# Minibinder variants against a MerR family regulator

The target is a MerR family DNA-binding transcriptional regulator from Actinomycetes, or possibly one domain of it.

Target sequence: MQMLIGELAEYVGTSPRSLRHYEQQGLLSPERGANGYRVYDETDVIRAVNVKELFDAGLTSADVRQYLVAGCLDQPLMAAPRCSAELETVRQRLASVDELIGRLERTRERLVERSRGLEDELDVG

Starting binder sequence: SMEALKAEAFRVQLRGYRAWLKAPDRERARELFRELYQNFMAAKTAGEEEFRELLARMQELAREIMRLAQ

Predicted starting complex, target first:
């Protein structure tokens, strides 16, 4: 079974542009047909679905590449047995997100202080 | 032909996977998809009679997952 880019986009629930982006990121490597257009085999189809799901879940391209290198993209993500690299990848991404949240919280606090200071000057004045 | 049956099994498995990903309650759909995928894997080494039985079960499971996904 093989698909062209339009068919695959429909099956995955994304756009041809997103599929080309996945390829540019090294997450898909479709073959070229005799006429030069992309041809996606069954492995490419499952990988594309998995890539979209992982991006929707908040993983970065680097995170998804860790799945790819570990061989975790060749079957449905929630099928048993689970890929051993999944937990470590998600934990690393979560730690990065927690760090960003911390920085954003400190930024928000500084802005709240500045806002209150300005309100005192304007409302009292 | 067996090639046609294998292509249909792949499409059914893909429809079930997409439906499961869209289901409001993924945990309820998870057991259905797990069985669907187990049948798909078993079908890869099955003879034609068994393949048809596994495919029929996969089709039933996919329809149920799709109902849960609305």
């Amino acid at each position: 079974m093989q698909m062209l880019i339009g068919e695959l986009a429909e099956y995955v629930g994304t756009s041809p542009r997103s599929l080309r982006h996945y390829e540019q990121q090294g997450l898909l490597s479709p073959e070229r047909g005799a006429n030069g257009y992309r041809v996606y085999d069954e492995t490419d189809v499952i990988r594309a679905v998995n890539v979209k799901e992982l991006f929707d879940a908040g993983l970065t391209s680097a995170d998804v590449r860790q799945y790819l290198v570990a061989g975790c993209l060749d079957q449905p993500l929630m099928a048993a047995p689970r890929c051993s690299a999944e937990l470590e990848t998600v934990r690393q991404r979560l730690a990065s997100v927690d760090e960003l949240i911390g920085r954003l919280e400190r930024t928000r606090e500084r802005l709240v202080e500045r806002s209150r200071g300005l309100e005192d000057e304007l409302d009292v004045g | 032909s067996m090639e046609a049956l294998k292509a249909e099994a792949f499409r059914v498995q893909l429809r079930g996977y997409r439906a499961w990903l869209k289901a409001p309650d993924r945990e309820r759909a998870r057991e259905l998809f797990r069985e669907l995928y187990q049948n798909f894997m078993a079908a890869k080494t099955a003879g034609e009679e068994e393949f048809r039985e596994l495919l029929a079960r996969m089709q039933e499971l996919a329809r149920e997952i799709m109902r849960l996904a609305q």

All structures and binding effects described here are computed, and none has been measured.

Round 1. For phenylalanine 33 to leucine, in the binder's second helix, the model expects binding to fall relative to the parent sequence, meaning the best design so far. Phe33 rests on Pro76 in a target loop, whereas the variant cannot be placed reliably on the target. Leucine may be a poor substitute for a flat ring against proline.

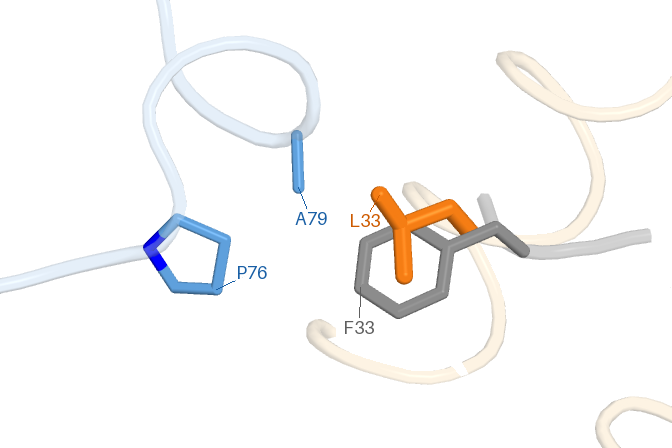
Phenylalanine 33 to leucine, with the old side chain in gray, the new one in orange, and target Pro76 and Ala79 in blue. Only one of the repeated predictions is pictured each time, with dashes for its possible hydrogen bonds; the discussion ignores those that don't recur across predictions.

Round 2. In silico, leucine 14 to tyrosine, tyrosine 17 to tryptophan and arginine 18 to lysine together should greatly lower affinity for the target. In the parent's first helix, Leu14 and Arg18 meet target Tyr11, while Tyr17 hydrogen bonds to target Asn50 and the Leu77 backbone. No dependable binding mode emerges for the variant. Two larger rings may crowd this face, but no single mutation can be blamed.

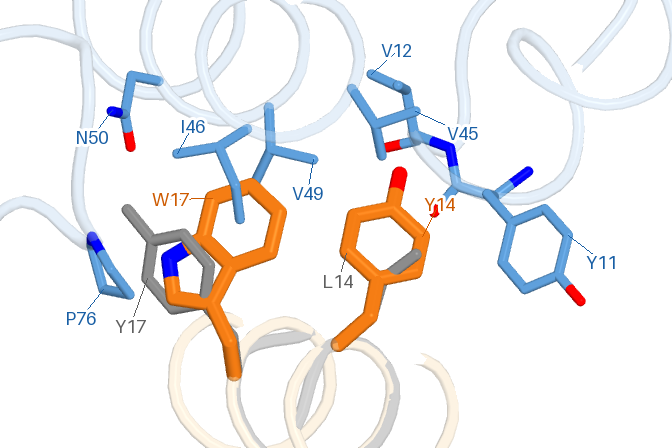
Tyrosine 17 to tryptophan and leucine 14 to tyrosine, overlaid on the parent's pose near target Tyr11, Val45, Asn50 and Pro76.

Round 3. With phenylalanine 10 to tyrosine, arginine 11 to tyrosine and leucine 21 to asparagine, the predicted association with the target seems to deteriorate sharply. The parent's Phe10 sits among target Met1, Glu42, Val45 and Ile46, with Arg11 on target Met1 and Leu21 on target Glu53. The variant's placement is uncertain, although the cost of burying new polar groups is one possible explanation.

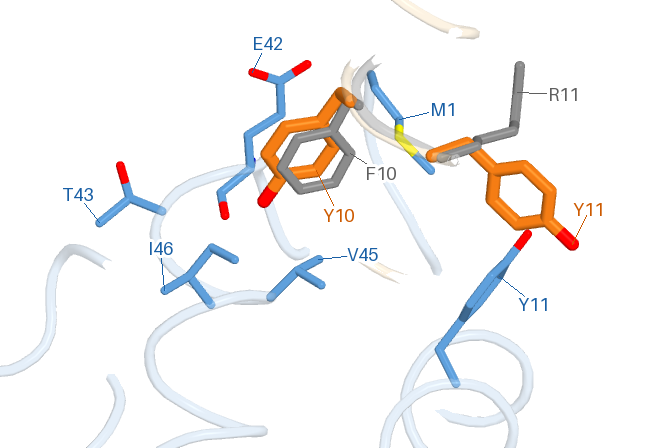
Phenylalanine 10 to tyrosine and arginine 11 to tyrosine, overlaid on the parent's pose near target Met1, Tyr11, Glu42 and Ile46.

Round 4. For tyrosine 37 to leucine, the model expects binding to fall steeply. Tyr37, on the second helix, covers target Pro76 and Ala79, and no convincing complex forms with leucine. As at position 33, the target loop appears to prefer a broad aromatic surface.

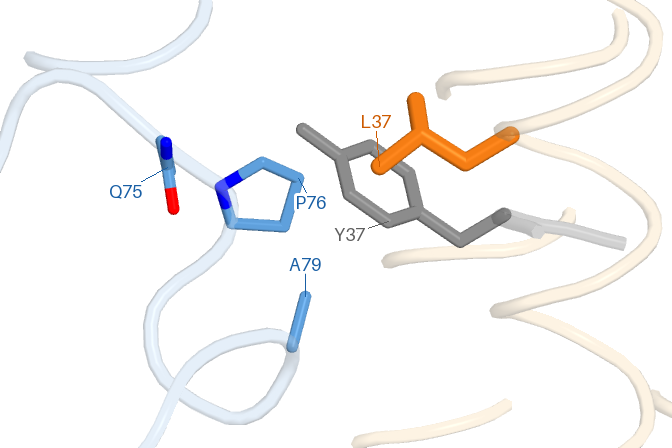
Tyrosine 37 to leucine beside target Gln75, Pro76 and Ala79.

Round 5. In silico, phenylalanine 10 to tyrosine, leucine 21 to alanine and tyrosine 37 to proline should lower affinity substantially. All three original side chains lie against the target, and the variant has no trustworthy pose. Alanine offers less packing surface, and proline both removes the ring over target Pro76 and may distort the helix, but their effects cannot be separated.

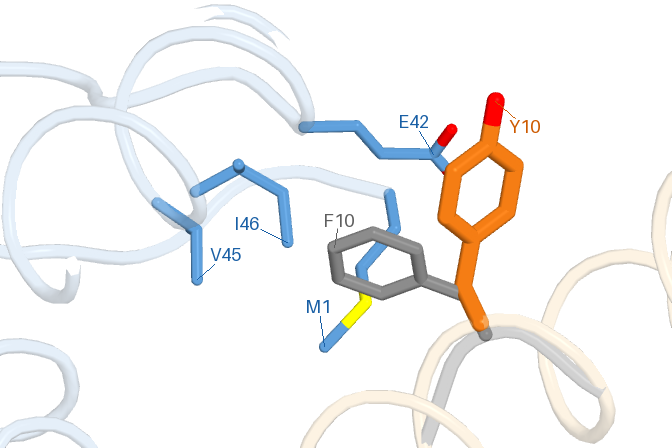
Phenylalanine 10 to tyrosine, overlaid on the parent's pose among target Met1, Glu42, Val45 and Ile46.

Round 6. With alanine 7 to arginine and tryptophan 20 to alanine, both in the first helix, the modelled association seems to improve greatly. Arg7 grazes target Met1, where alanine had no lasting contact. Ala20 still touches target Met78, which now also packs against binder Tyr17 and Leu21 and accepts a backbone hydrogen bond from binder Arg34. Removing the bulky indole may let the methionine settle between the helices, though neither mutation is tested alone. This variant becomes the parent sequence.

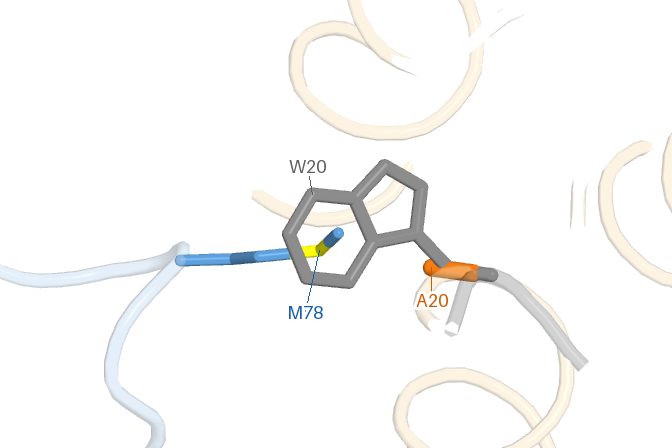
Tryptophan 20 to alanine beside target Met78.

Round 7. For leucine 21 to aspartate, the model expects binding to fall sharply. Leu21 lies against target Glu53 and Met78. Aspartate gives up the methionine contact and brings a negative charge close to target Glu53 and Asp56, so repulsion and lost packing probably outweigh a new hydrogen bond from binder Tyr17 to target Glu53.

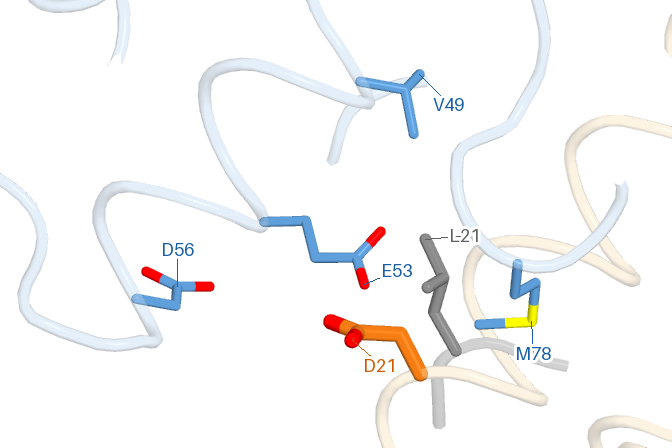
Leucine 21 to aspartate near target Val49, Glu53, Asp56 and Met78.

Round 8. In silico, tyrosine 17 to tryptophan with arginine 30 to tyrosine should lower affinity for the target. Trp17 packs broadly but lacks tyrosine's hydrogen bonds to target Asn50 and the Leu77 backbone, and it reaches target Ile46 while binder Phe10 loses that contact. Tyr30 touches target Met78 and removes a positive charge near target Arg82. The missing hydrogen bonds may matter more than the added packing.

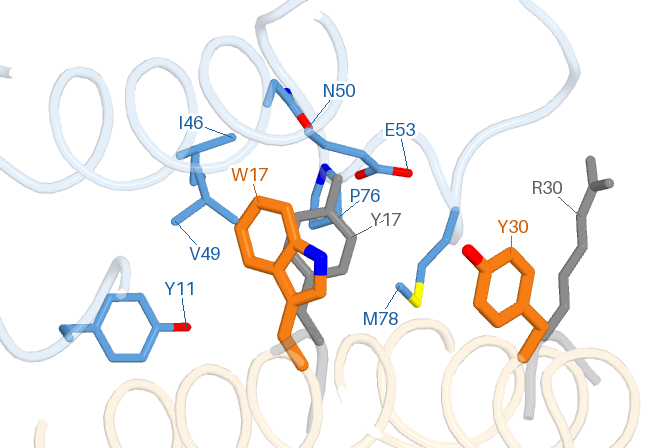
Tyrosine 17 to tryptophan and arginine 30 to tyrosine near target Ile46, Asn50, Pro76 and Met78.

Round 9. With phenylalanine 10 to isoleucine, arginine 15 to lysine and tyrosine 17 to alanine, the computed association seems to deteriorate severely. Arg15 only brushes target Tyr11, but Phe10 and Tyr17 cover the target's hydrophobic Val45, Ile46 and Val49. Losing both rings plausibly explains why the variant finds no well-defined position.

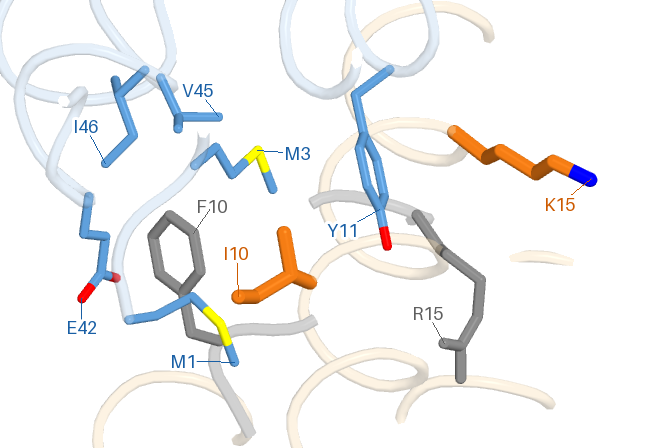
Phenylalanine 10 to isoleucine and arginine 15 to lysine near target Met1, Tyr11, Val45 and Ile46.

Round 10. For glutamate 53 to arginine, in the binder's third helix, the model expects binding to rise. Neither side chain makes a persistent contact with the target, so contacts do not explain the gain. A longer-range attraction to this acidic target is possible. The mutation joins the parent sequence.

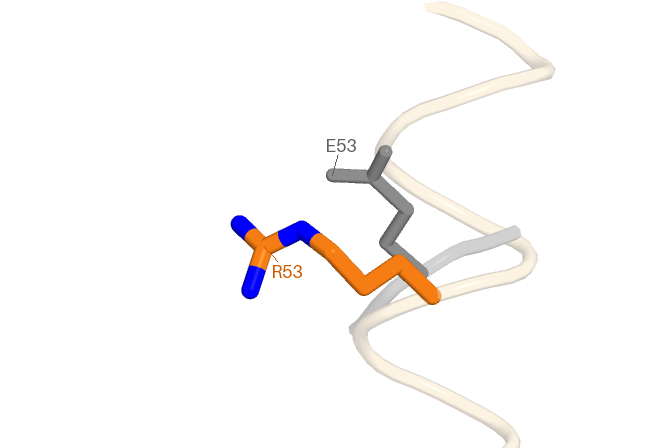
Binder glutamate 53 to arginine, with no target residue near enough to be drawn.

Round 11. In silico, leucine 14 to phenylalanine with arginine 18 to lysine should greatly lower affinity. Phe14 keeps leucine's contacts with target Tyr11 and Val45 and adds Val49, while Lys18 preserves the hydrogen bond to the target Tyr11 backbone. These contacts do not account for the loss, though a ring may fit position 14 poorly.

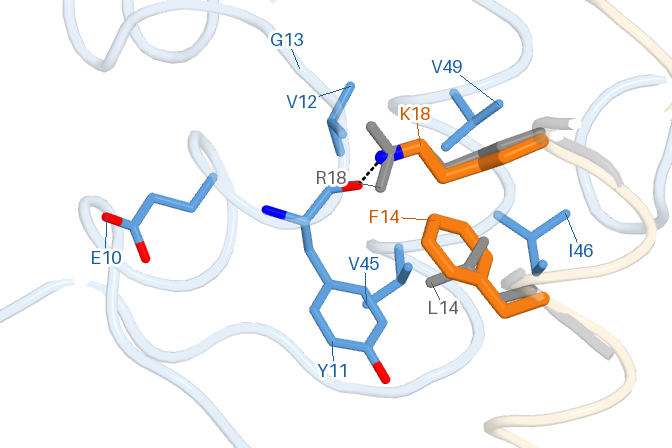
Leucine 14 to phenylalanine and arginine 18 to lysine near target Tyr11, Val45 and Val49.

Round 12. With arginine 18 to proline, the predicted association seems to deteriorate sharply. The hydrogen bond to the target Tyr11 backbone gives way to glancing contacts with target Tyr11 and Val49, and binder Phe10 loses target Ile46. Proline lacks the amide hydrogen that a helix needs, so it probably disturbs the first helix.

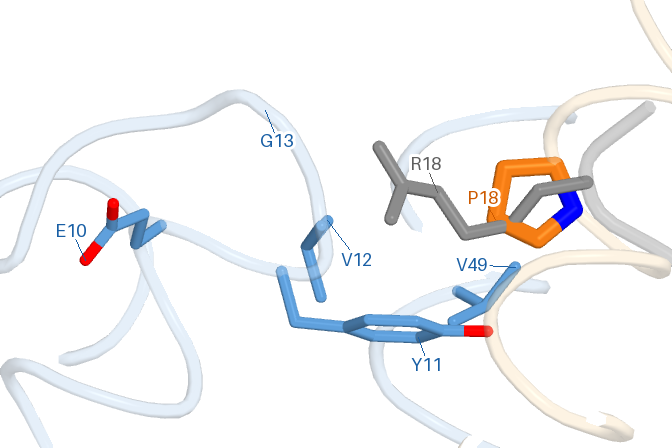
Arginine 18 to proline near target Tyr11, Val12 and Val49.

Round 13. For alanine 20 to methionine with arginine 30 to phenylalanine, the model expects binding to fall steeply. Both new side chains press on target Met78, which Ala20 already contacts and Arg30 only skims in the parent. However, binder Tyr17, Leu21 and Phe33 all lose touch with it, suggesting that the added bulk keeps the methionine out of its pocket.

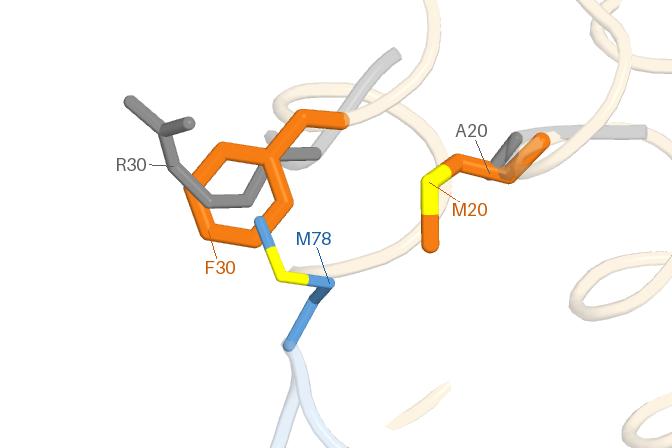
Alanine 20 to methionine and arginine 30 to phenylalanine beside target Met78.

Round 14. In silico, arginine 30 to serine should not appreciably alter affinity for the target. Either side chain makes only faint contact with target Met78, which may explain the tolerance. New contacts from binder Arg11 to target Tyr11 and from binder Arg18 to target Val12 bring no clear benefit, and the parent sequence keeps Arg30.

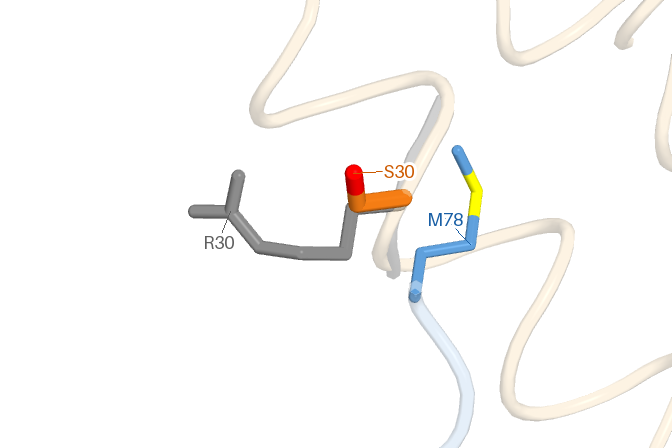
Arginine 30 to serine beside target Met78.

Round 15. With arginine 18 to isoleucine, arginine 26 to glutamine and phenylalanine 40 to tyrosine, the modelled association seems to improve greatly. Ile18 trades a backbone hydrogen bond for packing against target Tyr11 and Val49. On the second helix, Gln26 and Tyr40 lightly touch target Met78 and Glu42, respectively, where the parent's residues have no stable contact. Binder Arg11 also gains a salt bridge to target Glu7, and binder Arg30 settles against target Met78. Hydrophobic packing by Ile18 is a plausible contributor, but no variant isolates it. All three mutations enter the parent sequence.

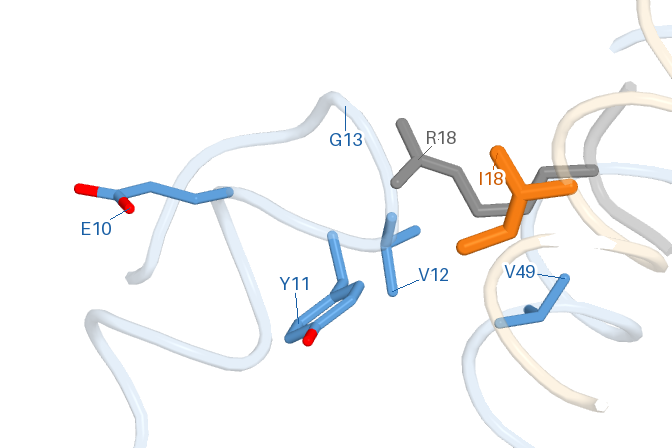
Arginine 18 to isoleucine near target Tyr11, Val12 and Val49.

Round 16. For arginine 34 to methionine with tyrosine 37 to tryptophan, the model expects binding to fall. Trp37 retains target Pro76 and Ala79 and adds Gln75. Met34 touches target Ala79 instead of Ala80 and cannot supply arginine's hydrogen bond to the target Met78 backbone, which may be the main cost. Although position 34 no longer holds a like charge near target Arg82, binder Arg30 now does.

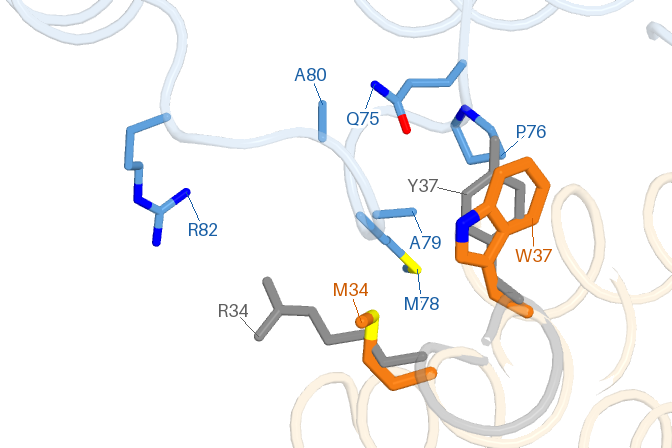
Arginine 34 to methionine and tyrosine 37 to tryptophan near target Pro76, Met78, Ala79 and Arg82.

The highest-ranked design is the round 15 variant, which is predicted to bind far better than the start. It differs from the starting binder by Arg7, Ile18, Ala20, Gln26, Tyr40 and Arg53.

Final binder sequence: SMEALKREAFRVQLRGYIAALKAPDQERARELFRELYQNYMAAKTAGEEEFRRLLARMQELAREIMRLAQ

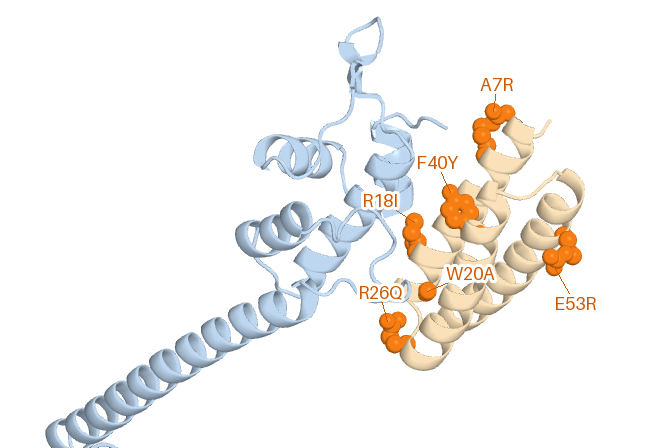
The final complex, with the target in pale blue, the binder in pale orange and the side chains that differ from the start as orange spheres.

The predictions favor a binder that covers the target's helical face while cradling its Met78 loop. On the helical face, they favor Phe10 against target Met1, Glu42, Val45 and Ile46, and aliphatic Leu14 and Ile18 around target Tyr11, with Arg11 paired to target Glu7. Binder Tyr17 links face and loop through hydrogen bonds to target Asn50 and the Leu77 backbone.

At the loop, the favored binder has a small residue at position 20 and a hydrophobic Leu21 beside target Met78, Arg34 bonded to that methionine's backbone, and aromatic Phe33 and Tyr37 on target Pro76. The predictions argue against leucine at binder position 33 or 37, a negative charge at 21 and proline at 18. On the less direct evidence of combined mutations, they also disfavor rings at 14, added bulk at 20 and 30, and replacing Phe10, Tyr17 or Arg34.